Researcher: A tyrosine stands among the aliphatic side chains of a helix on our target, a UPF0033 domain-containing protein from Candidatus Lokiarchaeota.

The target sequence is: MSIENLLHYKNMVIRKIDIKGQLCPLTFVYTKLALEELNKDDLLEVELDFLPAIKNIPENCKRQGLAELVEVRELNKNRDIYELVLKKL

The starting minibinder, 79 residues long, is: MELKHLATVKFENGRSLDVKYYRNKKKRTVFIFDSDNPDGDFVEKEFSPNASEEELKKFIEDEAKKVDDDITKLDFKLN

The two are predicted to dock like this:
Amino acid sequence: MSIENLLHYKNMVIRKIDIKGQLCPLTFVYTKLALEELNKDDLLEVELDFLPAIKNIPENCKRQGLAELVEVRELNKNRDIYELVLKKL
Amino acid sequence: MELKHLATVKFENGRSLDVKYYRNKKKRTVFIFDSDNPDGDFVEKEFSPNASEEELKKFIEDEAKKVDDDITKLDFKLN
Repeated sequence: MSIENLLHYKNMVIRKIDIKGQLCPLTFVYTKLALEELNKDDLLEVELDFLPAIKNIPENCKRQGLAELVEVRELNKNRDIYELVLKKL
Repeated sequence: MELKHLATVKFENGRSLDVKYYRNKKKRTVFIFDSDNPDGDFVEKEFSPNASEEELKKFIEDEAKKVDDDITKLDFKLN
């Protein structure tokens, strides 16, 4: 295993944003602005409480080639709090 | 990261646009949202970080006129 491979595996950046209280289209706008600050393969964690954004954000990211959806996390179902994990393309 | 209010545009027919503003060291971005169609497409334009207020205001006015020529109010405030 080369030194380059070890450095690569440790170069991943994880950034977090909280967009609870936001509605579409601002949910996507904030996500896009955050992704623009990341490098390829970095992760963005997006905490939200507007349920339609769970599908809207990944769909728009795919359409614009911004990111892939890696995971949807249910943080508090009773309060509609979810977290999306997106990988920057 | 925070979008700031930049302008409200109102038309004679009761429609309105909500204009928001984002900036960082590399750019200034103007977003124009249709208050009467929040699920629809929005306008987004990037400007130089040195773009003047007049340049931003002219863009907003030009985009608003594509919606309707009968603008009754355009409150512009860049902080």

How do they meet?

Modeller: Every structure and binding outcome here is a prediction, with no measured affinity behind it. That tyrosine is target Tyr30. The binder's Leu3 rests against it and Val29, and hydrogen-bonds to it through the backbone. Binder Phe31, Phe33 and Phe42 together cover target Pro25, Leu26, Phe28, Val29 and Leu33. At the polar edge, binder Glu44, Lys27 and Tyr22 pair with target Lys32, Glu36 and Glu37, respectively.

Researcher: Taking that as the incumbent, the best design so far, what does L3I/F31V/P38K do?

Modeller: Predicted binding is about unchanged. In the binder's opening loop, Ile3 gains target Leu33 but loses the hydrogen bond to Tyr30. The smaller Val31, on strand 3, gives up Leu33, and loop position 38 only grazes the target either way. The binder shifts and trades some polar contacts for others, so gains may offset losses.

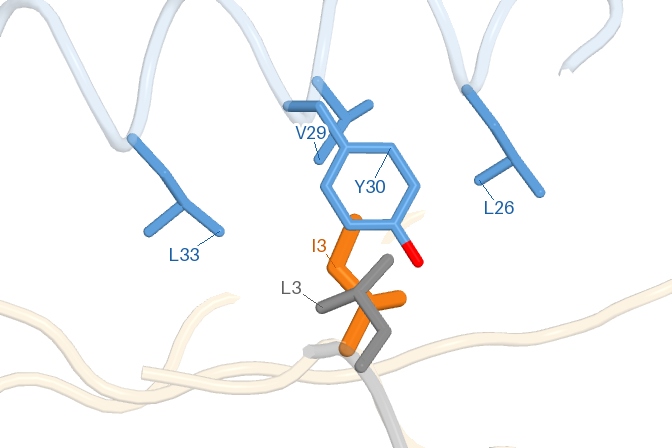
L3I beside target Leu26, Val29, Tyr30 and Leu33, with the old side chain gray, the new one orange and target residues blue. Throughout, dashed lines are the polar contacts of just the one model drawn; only those that persist from model to model count as bonds in the text.

Researcher: And F31Y/E44Y?

Modeller: Predicted affinity is much lower, and no reliable pose emerges. Binder Glu44, on strand 4, gives up the charge that pairs with target Lys32, while Tyr31 brings a hydroxyl toward the nonpolar target Val29 and Leu33. Either could be costly.

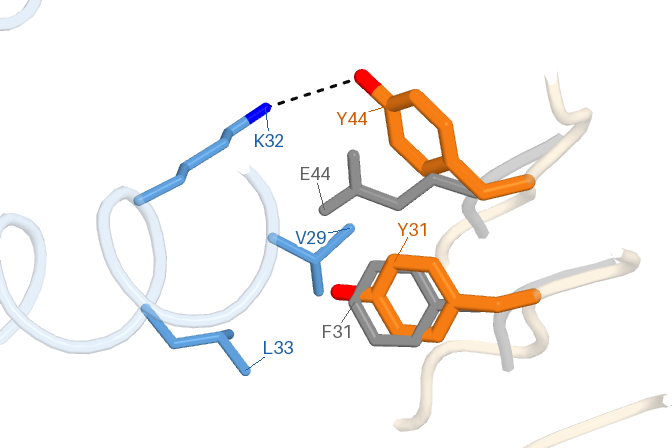
F31Y/E44Y with target Val29, Lys32 and Leu33.

Researcher: What about L3I/K27Y?

Modeller: It scores below the incumbent. Binder Ile3 still touches target Tyr30 but lacks the hydrogen bond. On strand 3, Tyr27 finds no lasting partner to replace the salt bridge to target Glu36. The pose moves, and binder Tyr22, Phe31 and Phe33 also lose contacts.

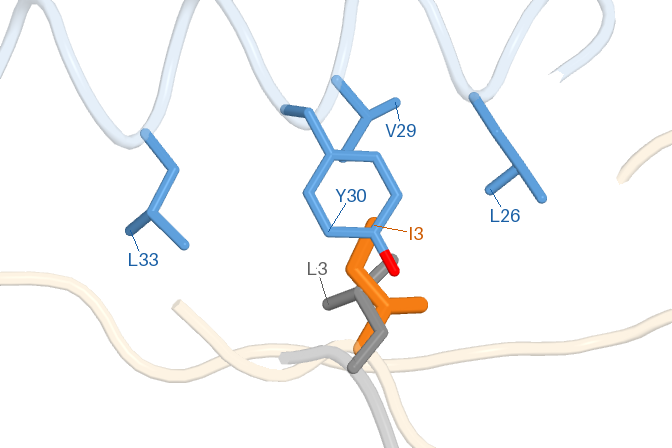
L3I with target Leu26, Val29, Tyr30 and Leu33.

Researcher: How does L3Y/F31I fare?

Modeller: Predicted binding is reduced. Binder Tyr3 reaches target Leu33 as Ile31 lets it go, but the hydrogen bonds to target Tyr30 and Glu37 disappear. Binder Phe33 and Phe42 also come away from target Val29, suggesting a looser fit.

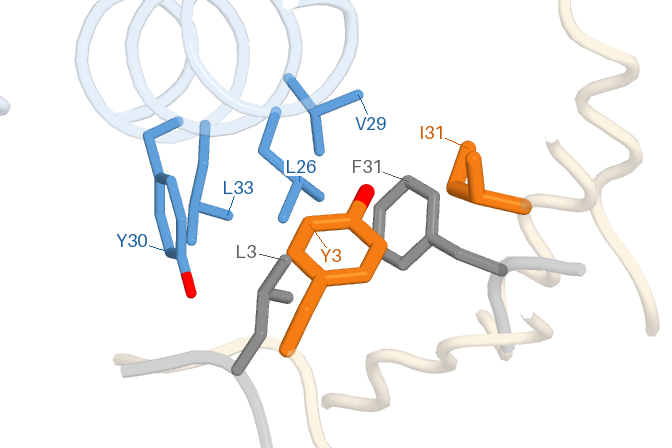
L3Y/F31I near target Val29, Tyr30 and Leu33.

Researcher: And F42W/E46L?

Modeller: That design is less likely to bind, by the model. In its loop, binder Trp42 covers target Pro25, Phe28 and Val29 just as phenylalanine does, and Leu46 removes a negative charge on strand 4 near target Glu36. These contacts do not explain the decline.

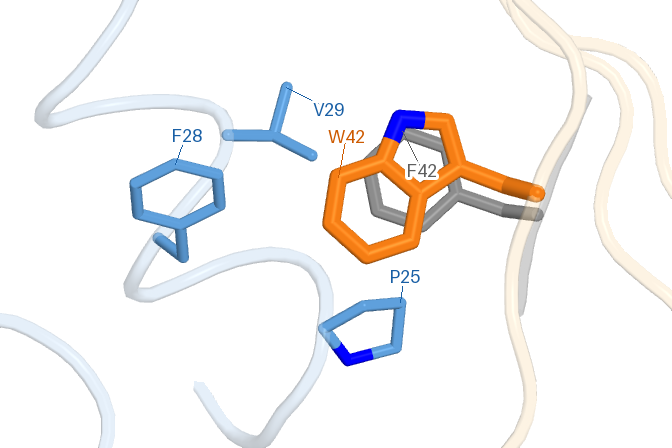
F42W with target Pro25, Phe28 and Val29.

Researcher: What happens with L3Q/F42I?

Modeller: It scores far below the incumbent and cannot be placed with confidence. Glutamine is polar where leucine meets target Val29 and Tyr30, and isoleucine lacks the ring that lies against target Pro25 and Phe28. Both loops plausibly lose hydrophobic packing.

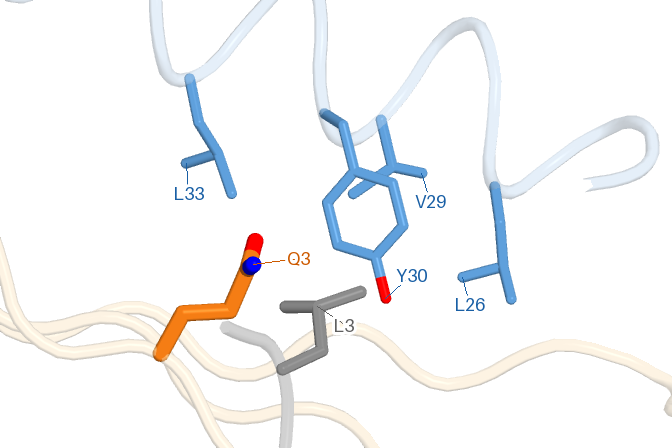
L3Q near target Val29, Tyr30 and Leu33.

Researcher: And K20F/F42N?

Modeller: Predicted affinity is lower, and the pose is uncertain. Binder Lys20, on strand 2, only brushes target Leu26 in the incumbent, whereas Phe42 covers a nonpolar patch. A small polar asparagine there is the likelier cause, though the two effects are not separated.

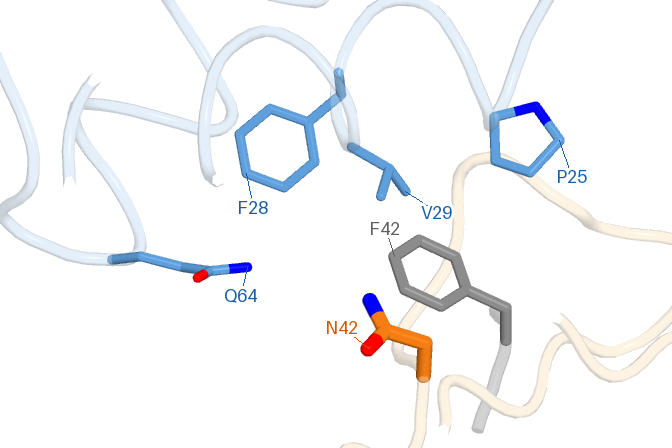
F42N with target Pro25, Phe28, Val29 and Gln64.

Researcher: What does L3V/F31Q give?

Modeller: Predicted binding is sharply reduced, with no dependable pose. Binder Leu3 and Phe31 both lean on target Val29, so shortening one and making the other polar may leave it poorly covered.

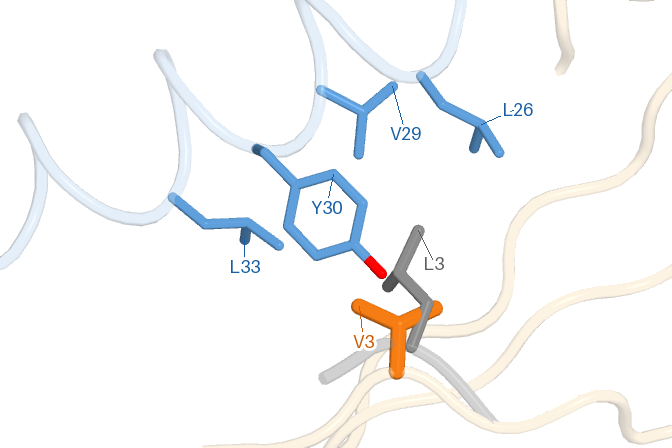
L3V laid onto the earlier design's pose, with target Val29, Tyr30 and Leu33.

Researcher: How about M1A/Y22N?

Modeller: It scores about level, so the incumbent stays. At the binder's N-terminus, Ala1 keeps target Leu33 but loses methionine's reach to Tyr30 and Ala34. On strand 2, Asn22 also keeps Leu33 but drops the hydrogen bond to target Glu37. Binder Leu3 loses its hydrogen bond too, which suggests these bonds are dispensable here.

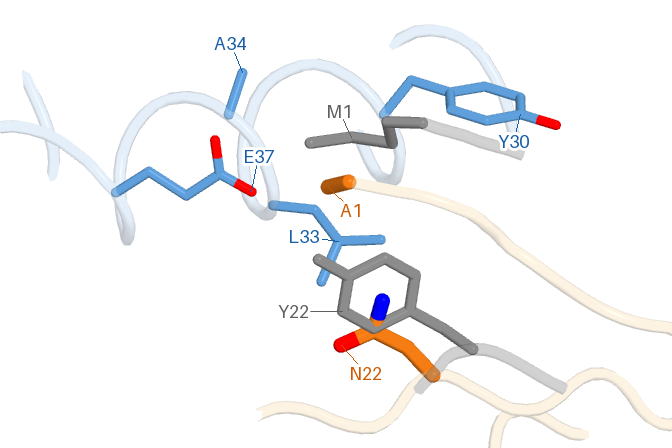
M1A/Y22N with target Tyr30, Leu33, Ala34 and Glu37.

Researcher: And L3N/F31W?

Modeller: The pair is computed to be strongly unfavorable, and no trustworthy pose results. Binder Asn3 may be too polar for target Val29 and Tyr30, and Trp31 may be too bulky for the space over target Val29 and Leu33.

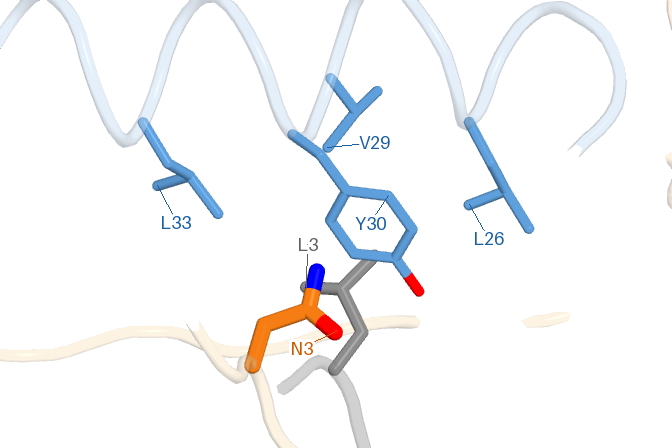
L3N near target Val29, Tyr30 and Leu33.

Researcher: What about F33Y/N37A?

Modeller: Predicted binding is improved, and this becomes the incumbent. On strand 3, binder Tyr33 keeps a ring against target Pro25 and Leu26, though it leaves Val29. Loop residue Ala37 just grazes target Cys24, where asparagine has no stable contact. The contacts offer no clear reason for the gain, and neither substitution can take sole credit.

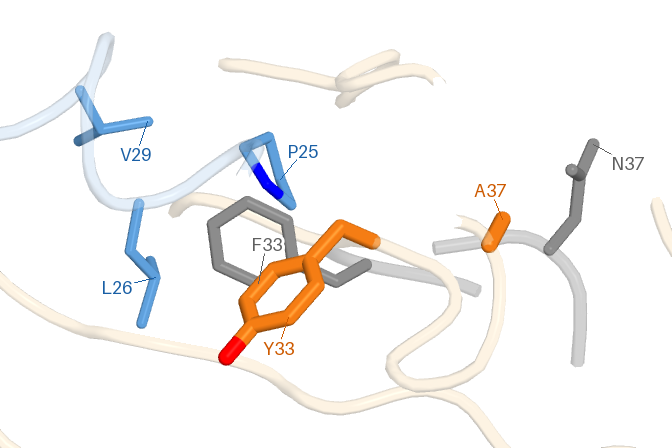
F33Y/N37A with target Pro25, Leu26 and Val29.

Researcher: On that background, what does K27Y/T29K do?

Modeller: It scores above the incumbent, and both substitutions carry forward. On strand 3, binder Lys29 takes over the salt bridge to target Glu36, which Thr29 does not engage, while Tyr27 hydrogen-bonds to the same glutamate. Binder Glu46 also no longer sits near that like charge. In L3I/K27Y the lysine is lost without replacement, so keeping a positive partner for Glu36 may be part of the difference.

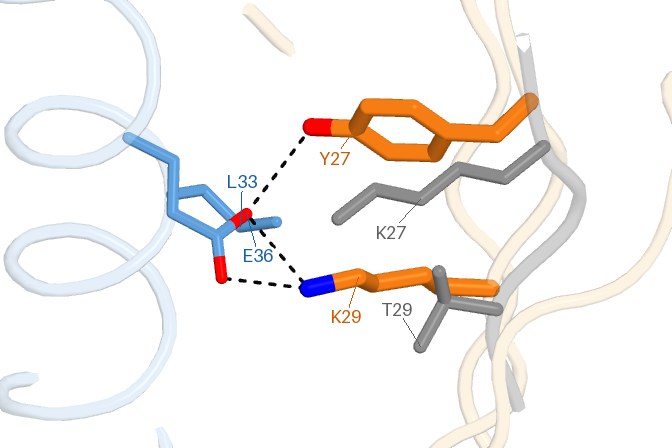
K27Y/T29K with target Leu33 and Glu36.

Researcher: And E2Y/L3Y/F42V?

Modeller: The model finds it far less likely to bind and gives no settled pose. Binder Glu2 only skims target Tyr30, but its loop neighbor Leu3 now spans target Val29, Tyr30 and Leu33. Replacing that leucine while shrinking binder Phe42 probably disturbs both parts of the packing.

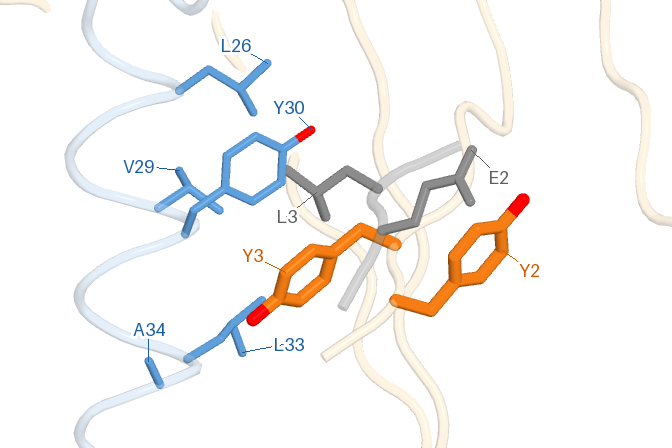
E2Y/L3Y near target Val29, Tyr30, Leu33 and Ala34.

Researcher: How does F31L/D39S/E44W compare?

Modeller: Predicted affinity is much lower. Binder Trp44 lies against target Val29, Lys32 and Leu33 but forfeits the salt bridge. Leu31 loses target Leu33, binder Lys20 loses the packing it now has on target Leu26, and loop position 39 stays unengaged. The added bulk apparently cannot make up for the lost charge pair and packing.

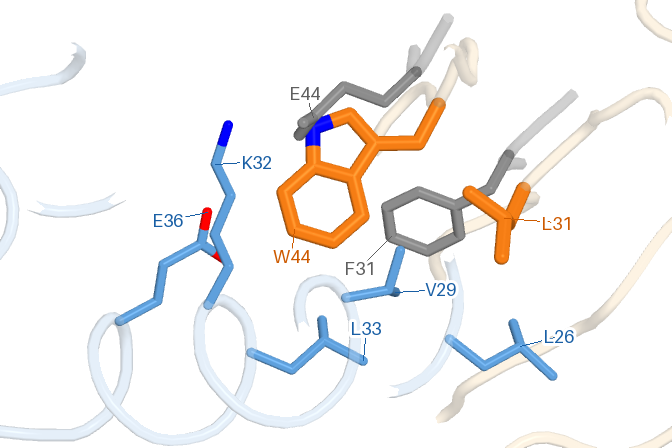
F31L/E44W with target Val29, Lys32, Leu33 and Glu36.

Researcher: And R15D/S52T?

Modeller: Predicted binding is essentially unchanged, and neither is kept. Binder positions 15, on strand 2, and 52, in a loop, have no lasting target contact before or after, which may be why even a charge reversal is tolerated.

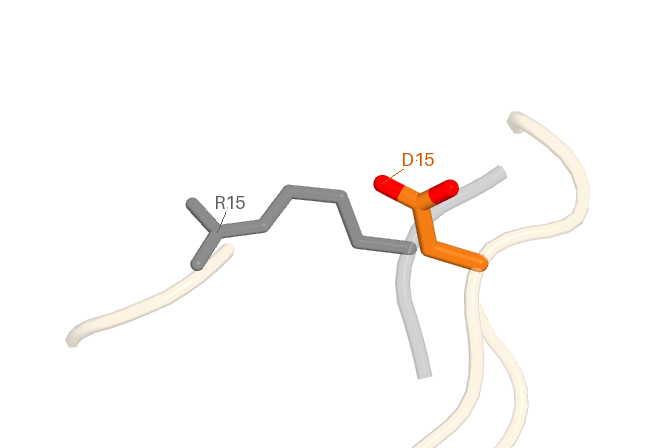
R15D, with no target residue close enough to draw.

Researcher: What about F11Y/I60V?

Modeller: This pair is computed to be favorable and joins the incumbent. Binder Tyr11 adds a hydroxyl on strand 1, and Val60 trims a side chain in the helix. Neither position engages the target, so the contacts leave the gain unexplained. An effect on the binder's own fold is possible.

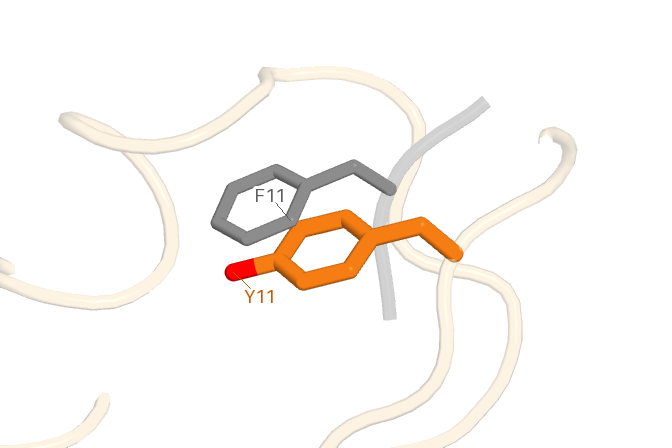
F11Y, with no target residue near enough to show.

Researcher: And E12K/A37W/K45G?

Modeller: Predicted affinity is higher, and all three are kept. Binder loop positions 12 and 37 and strand 4 position 45 hold no steady target contact in either design. Elsewhere, binder Tyr27 gains packing against target Leu33, so the benefit may be indirect.

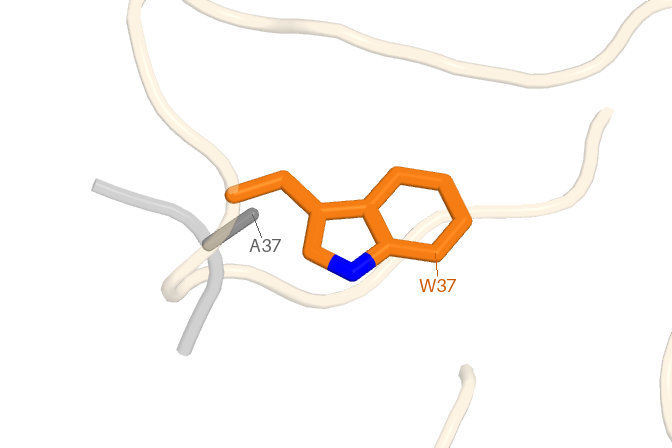
A37W, with no target residue within drawing range.

Researcher: What does L3W/D39L do?

Modeller: It scores far below the incumbent. Binder Trp3 keeps target Val29 and Leu33 but loses both the packing and the hydrogen bond with Tyr30. Binder Leu39 newly reaches target Cys24, which seems too little to compensate.

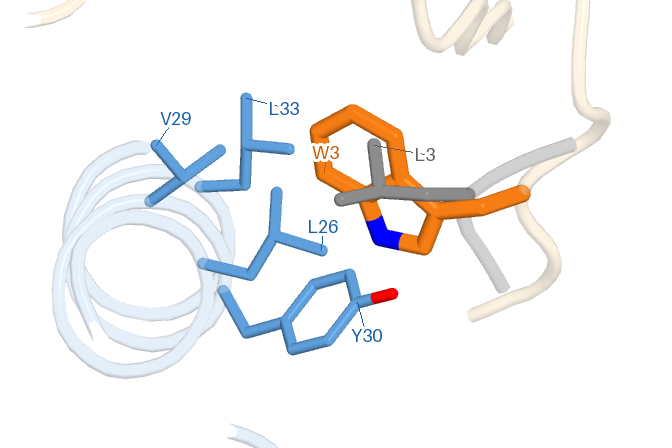
L3W with target Leu26, Val29, Tyr30 and Leu33.

Researcher: And E61L/K73S?

Modeller: Predicted binding stays about the same, and the incumbent stands. Binder positions 61, in the helix, and 73, on strand 5, lose their charges, but neither has a stable target partner before or after.

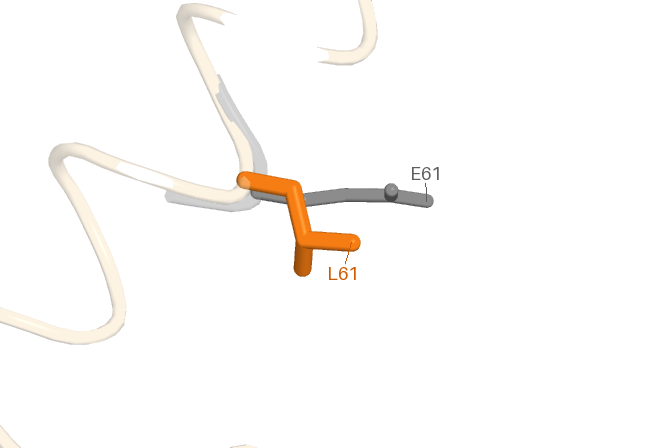
E61L, with no target residue close enough to draw.

Researcher: Which design comes out best overall?

Modeller: The one carrying F11Y/E12K/K27Y/T29K/F33Y/N37W/K45G/I60V. Its predicted binding is greatly improved over the start, and its interface is modelled with confidence.

Its sequence is: MELKHLATVKYKNGRSLDVKYYRNKKYRKVFIYDSDWPDGDFVEGEFSPNASEEELKKFVEDEAKKVDDDITKLDFKLN

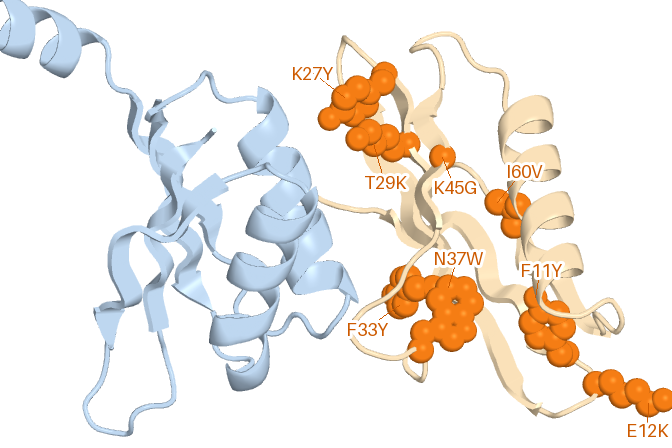
The whole final complex, with the target pale blue, the binder pale orange and side chains that differ from the start as orange spheres.

Researcher: So what does this target want from a binder?

Modeller: The predictions favor closely fitted hydrophobic cover for its helix. That means binder Leu3 against target Val29, Tyr30 and Leu33, binder Phe31 over Val29 and Leu33, and binder Phe42 on Pro25, Phe28 and Val29. An aromatic ring at binder position 33 covers target Pro25 and Leu26.

At the polar edge, they favor complementary partners: binder Glu44 for target Lys32, and binder Lys29 with Tyr27 for target Glu36. Binder Met1 and Tyr22 also touch the target but appear more forgiving.

They argue against polar or bulky aromatic residues at binder position 3, polar or larger residues at 31, replacing Phe42, and trading Glu44 for an aromatic. Isoleucine at 3 and valine at 31 are tolerated in one combination, without gain. Because every design changes several residues at once, these preferences are inferred from the overall pattern, and some predicted gains come from positions with no steady target contact.